# Side-chain changes in a minibinder against dTDP-4-dehydrorhamnose 3,5-epimerase

The target was a bacterial dTDP-4-dehydrorhamnose 3,5-epimerase.

Target sequence: MFERHKTSIPGCYQIQPNVRLDKRGQFVKTFHTEYFKKNKLETNFKEQYYSISKKGVLRGMHFQVPPFGHSKLVYCTAGAILDVALDLRKNSPTFLKHISLKLSADQANMIYLPEGLAHGFLSLEDATVIYNVSTVYKPEADLGILWSSIGMDWPDTQPKLSERDESFQSLEEFESPFEFRSYQQ

Starting binder sequence: MRYNGKRLRAIRVVIGNRNPERRYGILLLEDEDGNQYAFYAALFRRELIIYFAILPAERPGHEYEPLKEIRITDPEEAEREFNRILRYLRRRFL

Backbone model:
């Protein structure tokens, strides 16, 4: 049904759903309560939304702070993005490290982020991105880290961002409230 | 500090005060049984919003439950009380 592949960041996974093809097109199951529960992934997504981004748009790096921290499941239904996760969990073996992963509609792959990671992406094509999160949006707890401050070599050095995302504090200035927990291994 | 008769210990305090539009104080706590809690105070859109909540313990899918929510909507009172909270956090836990 799904293949769960570890990333270098504990609790952060690439998830490859089964893609069923026939003469009508394709069918992709992106969430399944029993599979996610058995594999110790989030089963109680409280909010779902999507974004449409033109090639060269960058969104992030976003997270919500405790007590409104959340896990995320992210994938494309059109186009492709370079997805980036940054580990903000103190005492994690990968604290302040990041990974990147190409997500595309053609591959139908997904990324799963546990609580305590910041999320962002660069649109490699015009892209539609679906998000599932375990806590609802709380604007007073919704924070960010400046994309250019995380030590990543982005393939586009002049992406288009919102004014808000350009205004985020640098990673160096950020004091993280997240703690690495045993269930996130 | 105490909750439901159990002693709470601070395990982390964070003060995010560098962005004037995103000012906050967070206190993470643990009780004698290992349950974790967050106290969160934010000055946002000139209002003070305070939450106290239980954090998930063992598995994803456990719902955050806000135990208390307090909102102070007068901008001058909100700023004054927020600064008082930050001073308390700095003295008590830093």
């Amino acid at each position: 049904m799904f293949e769960r592949h570890k990333t270098s960041i504990p609790g952060c996974y690439q998830i490859q759903p089964n893609v069923r093809l026939d003469k009508r097109g394709q069918f992709v199951k992106t969430f399944h309560t029993e599979y996610f529960k058995k594999n110790k992934l989030e089963t109680n997504f409280k909010e779902q939304y999507y974004s449409i981004s033109k090639k060269g748009v960058l969104r992030g790096m976003h997270f919500q702070v405790p007590p409104f921290g959340h896990s995320k499941l992210v994938y494309c239904t059109a186009g492709a993005i370079l997805d980036v996760a940054l580990d903000l969990r103190k005492n994690s073996p990968t604290f302040l490290k990041h990974i990147s992963l190409k997500l595309s509609a053609d591959q139908a792959n997904m990324i799963y982020l546990p609580e305590g990671l910041a999320h962002g992406f660069l649109s490699l094509e015009d892209a539609t991105v679906i998000y599932n999160v375990s806590t609802v949006y709380k604007p007073e707890a919704d924070l960010g880290i400046l994309w250019s401050s995380i030590g990543m070599d982005w393939p586009d050095t002049q992406p288009k961002l919102s004014e808000r995302d350009e205004s985020f504090q640098s990673l160096e200035e950020f004091e993280s409230p997240f703690e690495f927990r045993s269930y996130q291994q | 500090m105490r909750y439901n008769g159990k002693r709470l210990r601070a395990i982390r305090v964070v003060i995010g005060n560098r962005n004037p539009e995103r000012r906050y104080g967070i206190l993470l706590l643990e009780d004698e049984d290992g349950n974790q809690y967050a106290f969160y105070a934010a000055l946002f859109r000139r209002e003070l919003i305070i939450y106290f909540a239980i954090l998930p313990a063992e598995r994803p899918g456990h719902e955050y439950e806000p135990l208390k929510e307090i909102r102070i909507t007068d901008p001058e009172e909100a700023e004054r009380e927020f600064n008082r909270i930050l001073r308390y956090l700095r003295r008590r836990f830093l």

All structures and binding outcomes here came from computation, not from experiment.

## R22E

Computed binding went up with R22E, on the binder's second strand. The arginine had rested against target L143, close to the like charge of target R164. The glutamate made no lasting contact, but binder R18 gained hydrogen bonds to the backbone of target P139 and D142, and the backbone of binder N17 bonded to target Q169. Relief of repulsion, these new bonds, or both may have helped. This design became the parent, the best so far and the basis for further changes.

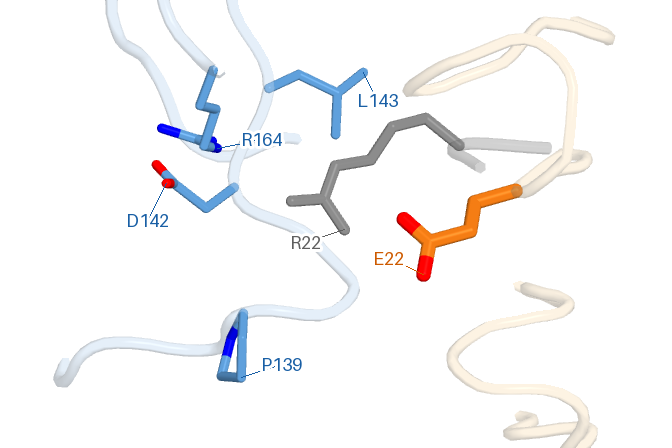
R22E is shown with the old side chain in gray, the new one in orange, and target P139, D142, L143 and R164 in blue. Only one of the repeated predictions is pictured each time, with dashes for its possible hydrogen bonds; a bond that most other predictions lack is treated as absent in the text.

## G61N/P66I

The modelled interface improved greatly with G61N/P66I. On the fifth strand, binder P66 had made no steady contact, whereas isoleucine packed against target P67 and F68, nonpolar rings well suited to a branched hydrocarbon. Binder loop residue 61 only grazed the target before and after. The isoleucine therefore seemed the likelier contributor, although neither change was tested alone. Both were carried forward.

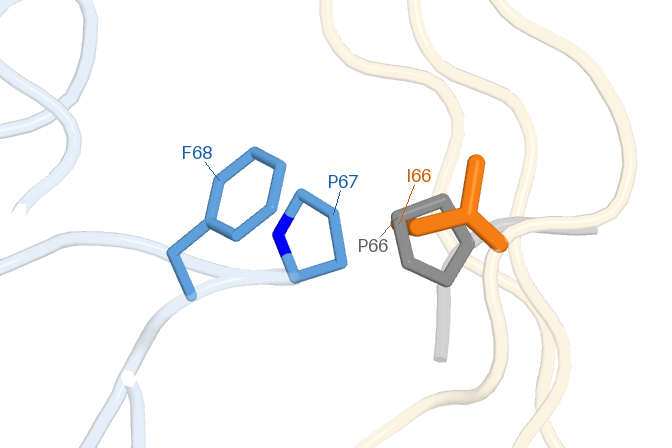
Binder change P66I is shown beside target P67 and F68.

## F44Y/Y64V

With F44Y/Y64V, computed binding went down, and the parent was kept. Binder residue 44, on the third strand, still lay against target P139 and E140, and loop residue 64 still met target P67. The unchanged partners left the decline unexplained. Valine may have covered the proline less well than an aromatic ring, or the added hydroxyl at 44 may have been awkward to accommodate.

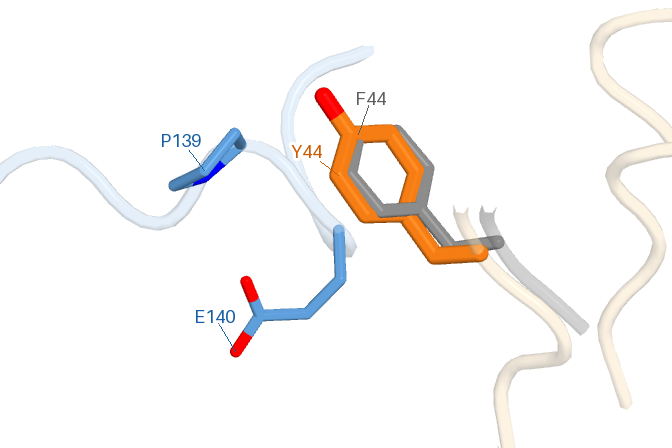
F44Y is shown with target P139 and E140.

## E63S

E63S left computed binding about level and was not adopted. The loop glutamate had formed a salt bridge with target K46 and leaned on T135, while serine only brushed target S134 and T135. The bridge appeared dispensable, as ion pairs often are when water competes for both charges.

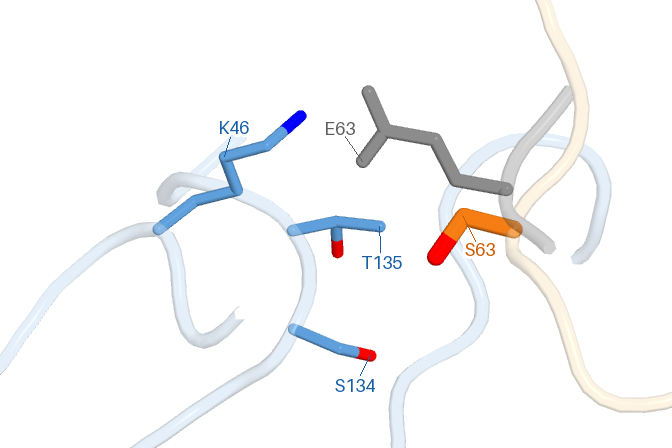
E63S appears alongside target K46, S134 and T135.

## Y40V/E63D

The modelled interface deteriorated sharply with Y40V/E63D, and both changes were dropped. From the third strand, binder Y40 had reached target V65, P67, E140 and A141 and hydrogen-bonded to the E140 backbone. Valine retained only the P67 contact. Binder D63 lost the bridge to target K46 and sat near the like charge of target E42. Since serine had given up that bridge harmlessly, the missing tyrosine was the stronger suspect, though the new repulsion could have added to the cost.

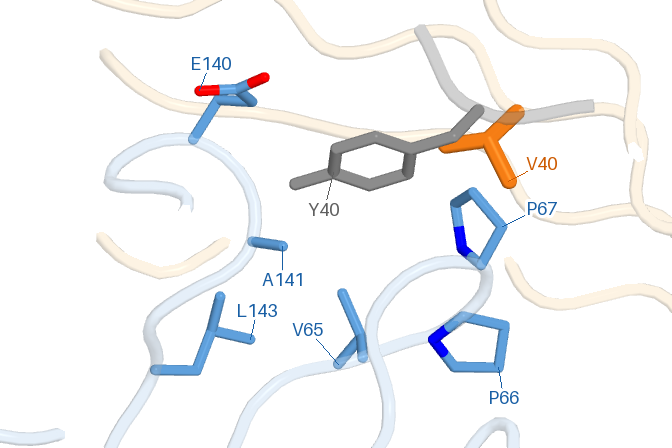
Y40V is shown among target V65, P66, P67, E140, A141 and L143.

## A53F/Y64S

Computed binding went down steeply with A53F/Y64S, so the parent stood. Both binder residues had rested on target P67. Phenylalanine kept that contact from the fourth strand, but serine scarcely reached it. Binder A38 also lost target P67, and binder Y51 lost its packing against target E140. A bulky ring may have displaced its neighbours while the serine uncovered the proline, but the two effects could not be separated.

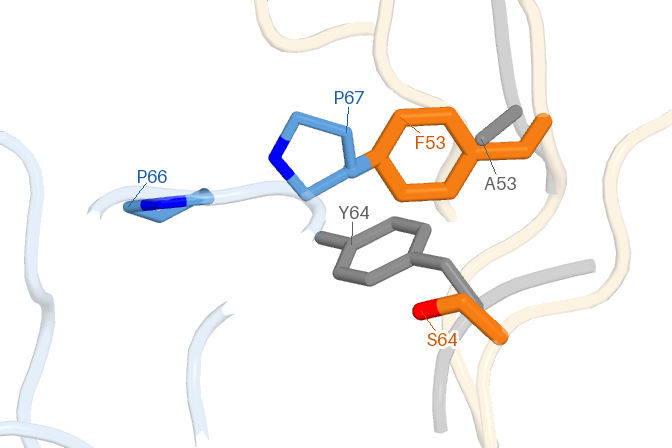
A53F and Y64S are shown near target P66 and P67.

## I26N/L28W

I26N/L28W, on the second strand, made the modelled interface deteriorate severely and was discarded. Binder I26 had packed against target V65 and P177, whereas asparagine only skimmed target P66 and P177. Tryptophan at binder position 28 met target P66 more fully than leucine had. A polar amide was plausibly a poor match for this nonpolar patch, although the large indole might also have been hard to fit.

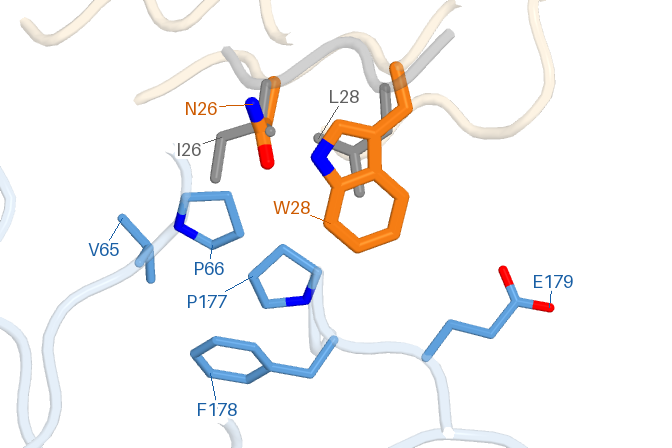
L28W and I26N are shown with target V65, P66, P177, F178 and E179.

## Y24F/A53G

The modelled interface deteriorated with Y24F/A53G, and neither change was kept. On the second strand, phenylalanine lay against target L143 just as tyrosine had. Glycine at binder position 53 gave up alanine's contact with target P67, although binder Y51 now reached that proline. Losing the methyl group, and placing a flexible residue in a strand, offered the likelier explanation, but a role for the missing hydroxyl could not be excluded.

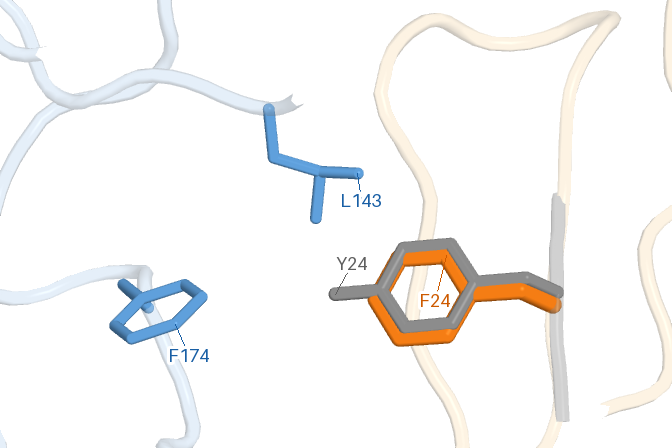
Y24F is shown beside target L143 and F174.

## A38I

The single change A38I sent computed binding far down and was set aside. Alanine on the third strand had fitted against target P67, and isoleucine met target P66 instead. Because both side chains were nonpolar, the result pointed to size and shape: there was probably too little room for isoleucine beside the two prolines.

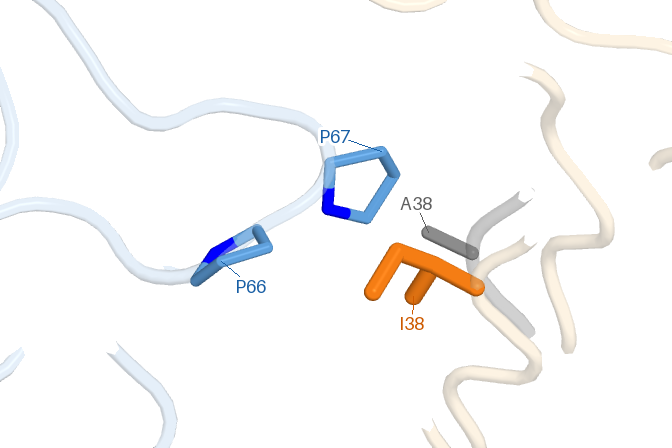
A38I appears next to target P66 and P67.

## K68R/R87D

Computed binding went down with K68R/R87D, leaving the parent in place. Neither binder position, 68 on the fifth strand or 87 in the helix, held a steady target contact before or after. Among several shifts elsewhere, binder R59 came near the like charge of target R181, but the contacts offered no clear explanation.

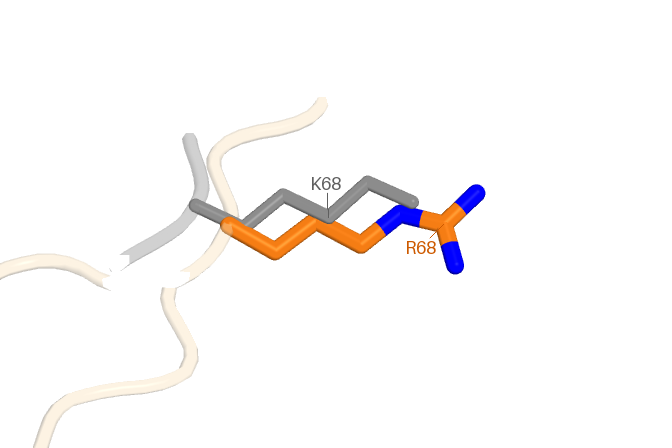
K68R is shown with no target residue near enough to be drawn.

## Q36E/A42N

Q36E/A42N, on the third strand, made little difference to computed binding and was not carried forward. Binder Q36 had only grazed target R181, and glutamate formed a salt bridge with it. Asparagine at 42 pressed more closely on target E140 than alanine had, while binder Y40 lost its packing there. The new contacts may have been offset by that loss or by the cost of stripping water from polar groups.

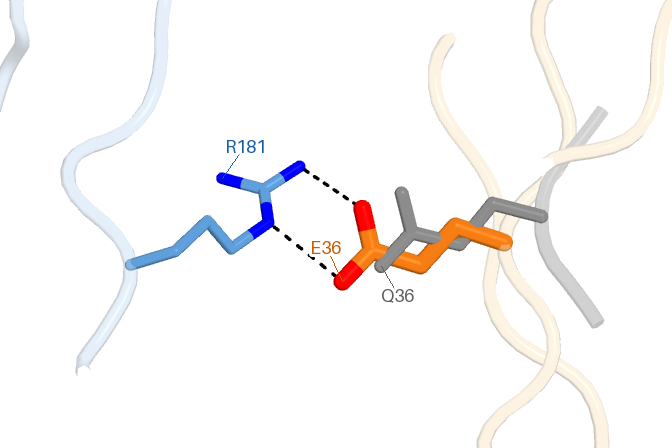
Q36E is shown with target R181.

## V14Y/Y51A

With V14Y/Y51A the modelled interface deteriorated greatly, and the parent was retained. Binder Y51, on the fourth strand, had lain against target F68 and E140 and hydrogen-bonded to the latter, whereas alanine reached only F68. On the first strand, binder V14 had met target E175 and P177. Tyrosine there met target S176 and P177 and bonded to E179, but binder R12 lost target P177, and binder Y40 lost target V65. Removing the ring and hydroxyl at 51 was a plausible cause, as was crowding by the larger residue at 14.

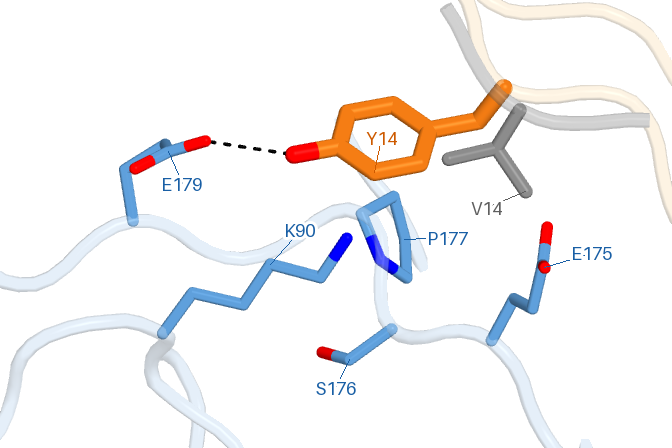
V14Y appears among target K90, E175, S176, P177 and E179.

## R18E/Y51N

Computed binding went down with R18E/Y51N, which was not adopted. Binder R18, on the first strand, had touched target E140 and L143 and bonded to the E140 backbone. Glutamate instead met target L143 and F168 and formed a salt bridge with R164. Asparagine at binder position 51, like alanine, kept target F68 but lost both the packing and the hydrogen bond with E140. That shared loss suggested that Y51 mattered, although it was never changed alone.

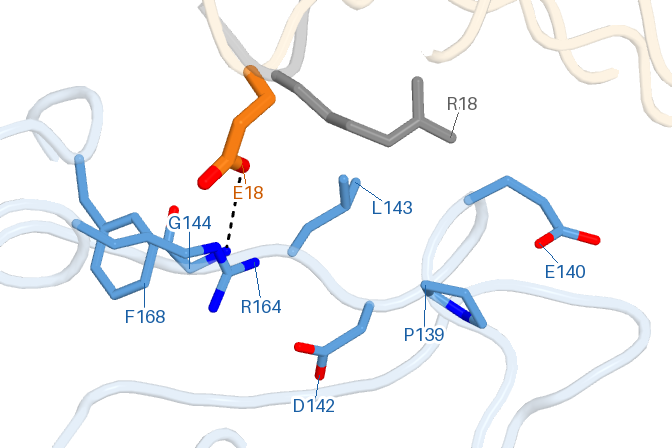
R18E is shown with target P139, E140, D142, L143, G144, R164 and F168.

## Q36W

The modelled interface held roughly steady with Q36W, and the parent stayed. Where glutamine had merely brushed target R181, tryptophan lay against both E179 and R181, and binder I11 also reached target E179. Covering these flexible, charged side chains apparently offered little, much as the salt bridge from this position had.

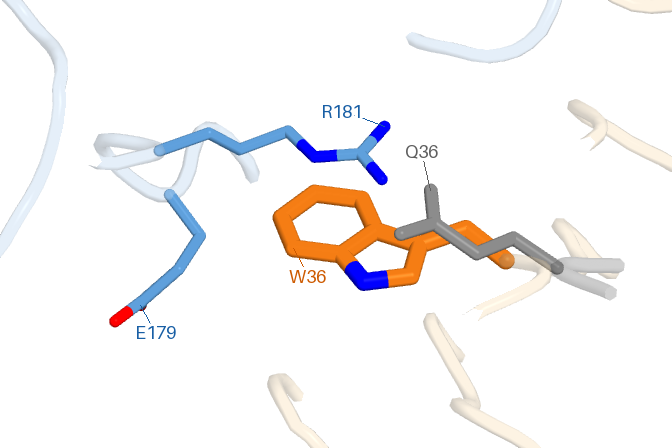
Q36W appears beside target E179 and R181.

## N83D/F93Y

N83D/F93Y left computed binding essentially unchanged and was not kept. Both positions lay in the binder's helix, and neither engaged the target consistently with the old or the new side chain. A neutral result was unsurprising for modest changes away from the contact surface.

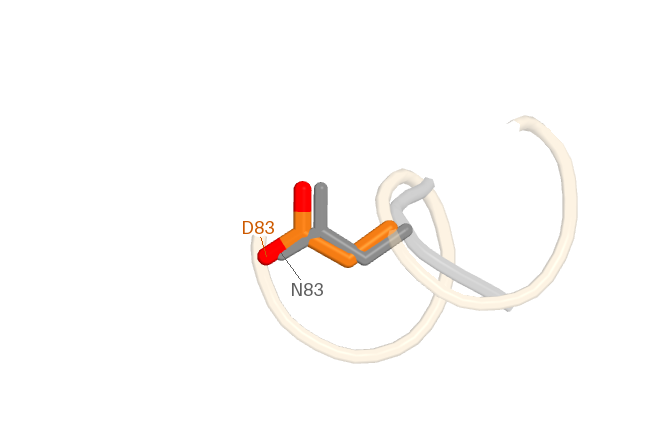
N83D is shown without target residues, as none lies close enough.

## A42V/L55R

Computed binding went up with A42V/L55R, and this design became the parent. On the fourth strand, binder L55 had lacked a lasting partner, whereas arginine formed a salt bridge with target E115. Valine at 42 packed against target E140, which alanine had only skimmed, although binder Y40 lost its packing there. Binder Y51 gained target P67, and binder R18 bonded again to the backbone of target D142. The new ion pair and the fuller packing could both have contributed, as neither change was tested separately.

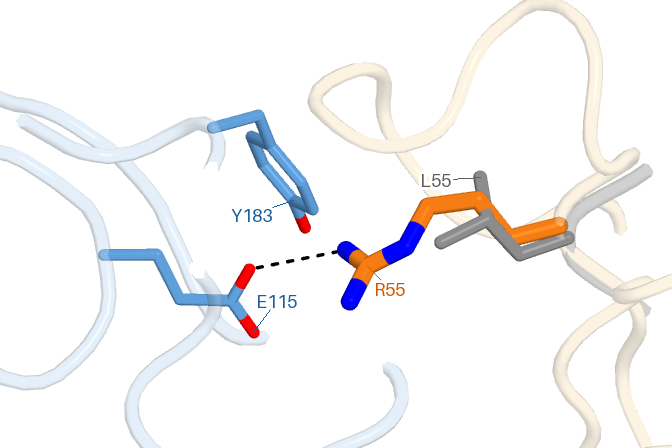
L55R is shown with target E115 and Y183.

## E22R

E22R, which reversed the first change, left computed binding about where it was, so glutamate was retained. Unlike the glutamate, arginine lay against target E140 and L143 and bonded to the backbone of P139 and D142, again near the like charge of target R164. Binder R18 lost those same backbone bonds, while binder E21 formed a salt bridge with target R164. One arginine seemed to stand in for the other, suggesting that the earlier benefit of R22E depended on its surroundings.

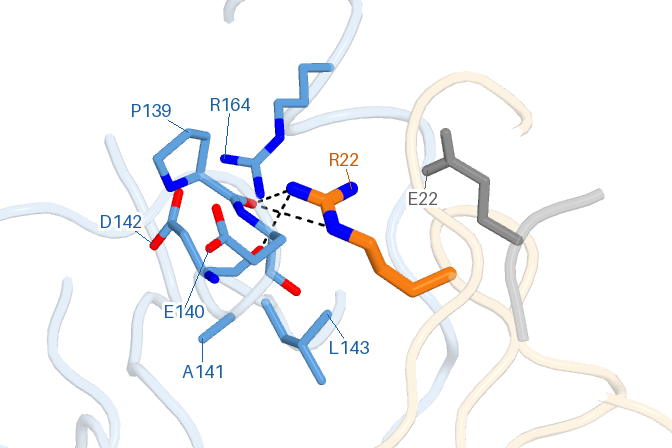
E22R appears among target P139, E140, A141, D142, L143 and R164.

## A38V/E63P

With A38V/E63P the modelled interface was much the same, and the parent remained. Valine at binder position 38 kept alanine's contact with target P67 and added P66, though binder Y51 lost target P67. Valine thus appeared to fit where the larger isoleucine had not. Proline at 63 traded the salt bridge with target K46 for packing against S134 and T135, a further sign that the bridge was dispensable.

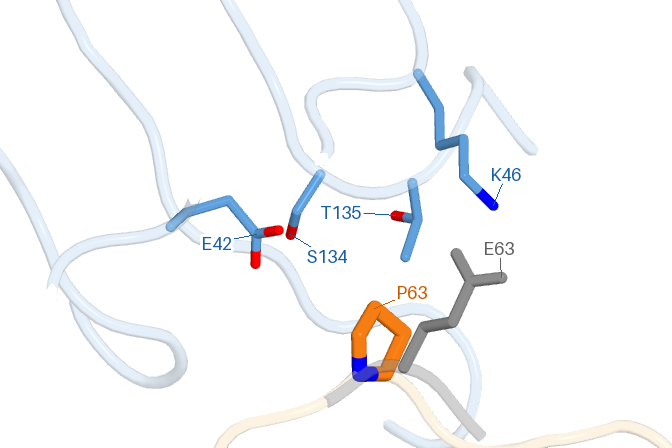
E63P is shown with target E42, K46, S134 and T135.

## The final design: R22E/A42V/L55R/G61N/P66I

The best design was the one produced by A42V/L55R, and its computed binding stood far above that of the starting binder. Its interface was predicted with confidence.

Final binder sequence: MRYNGKRLRAIRVVIGNRNPEERYGILLLEDEDGNQYAFYAVLFRRELIIYFAIRPAERPNHEYEILKEIRITDPEEAEREFNRILRYLRRRFL

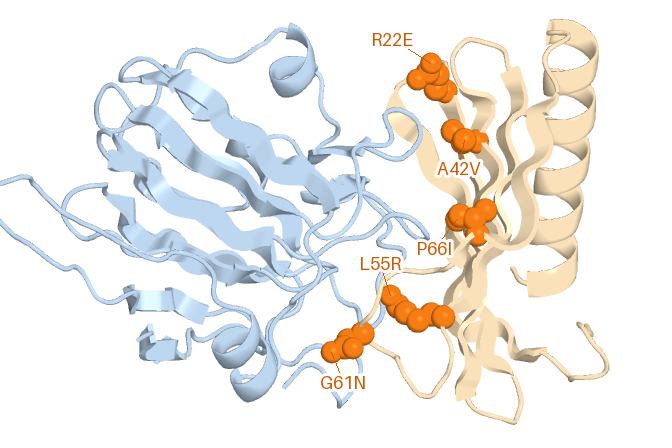
The whole final complex is shown with the target in pale blue, the binder in pale orange, and the side chains that differ from the start as orange spheres.

## What the predictions favored

The predictions favored close nonpolar packing around target V65, P66, P67, F68 and P177. On the binder this meant isoleucine at 26 and 66, probably an aromatic ring at 64, and small side chains facing the prolines: alanine or valine at 38 and alanine at 53. Tyrosines at 40 and 51 appeared central, each joining this patch to a hydrogen bond with target E140. Valine at 42 together with arginine at 55, opposite target E115, was also favored. Most of these preferences were inferred from paired changes.

Binder positions 36 and 63 accepted varied side chains, and extra contacts there brought no predicted gain. The clearest thing to avoid was isoleucine at 38. The models also disfavored designs that shortened Y40, Y51 or Y64, put phenylalanine or glycine at 53, or combined a polar residue at 26 with a bulky one at 28.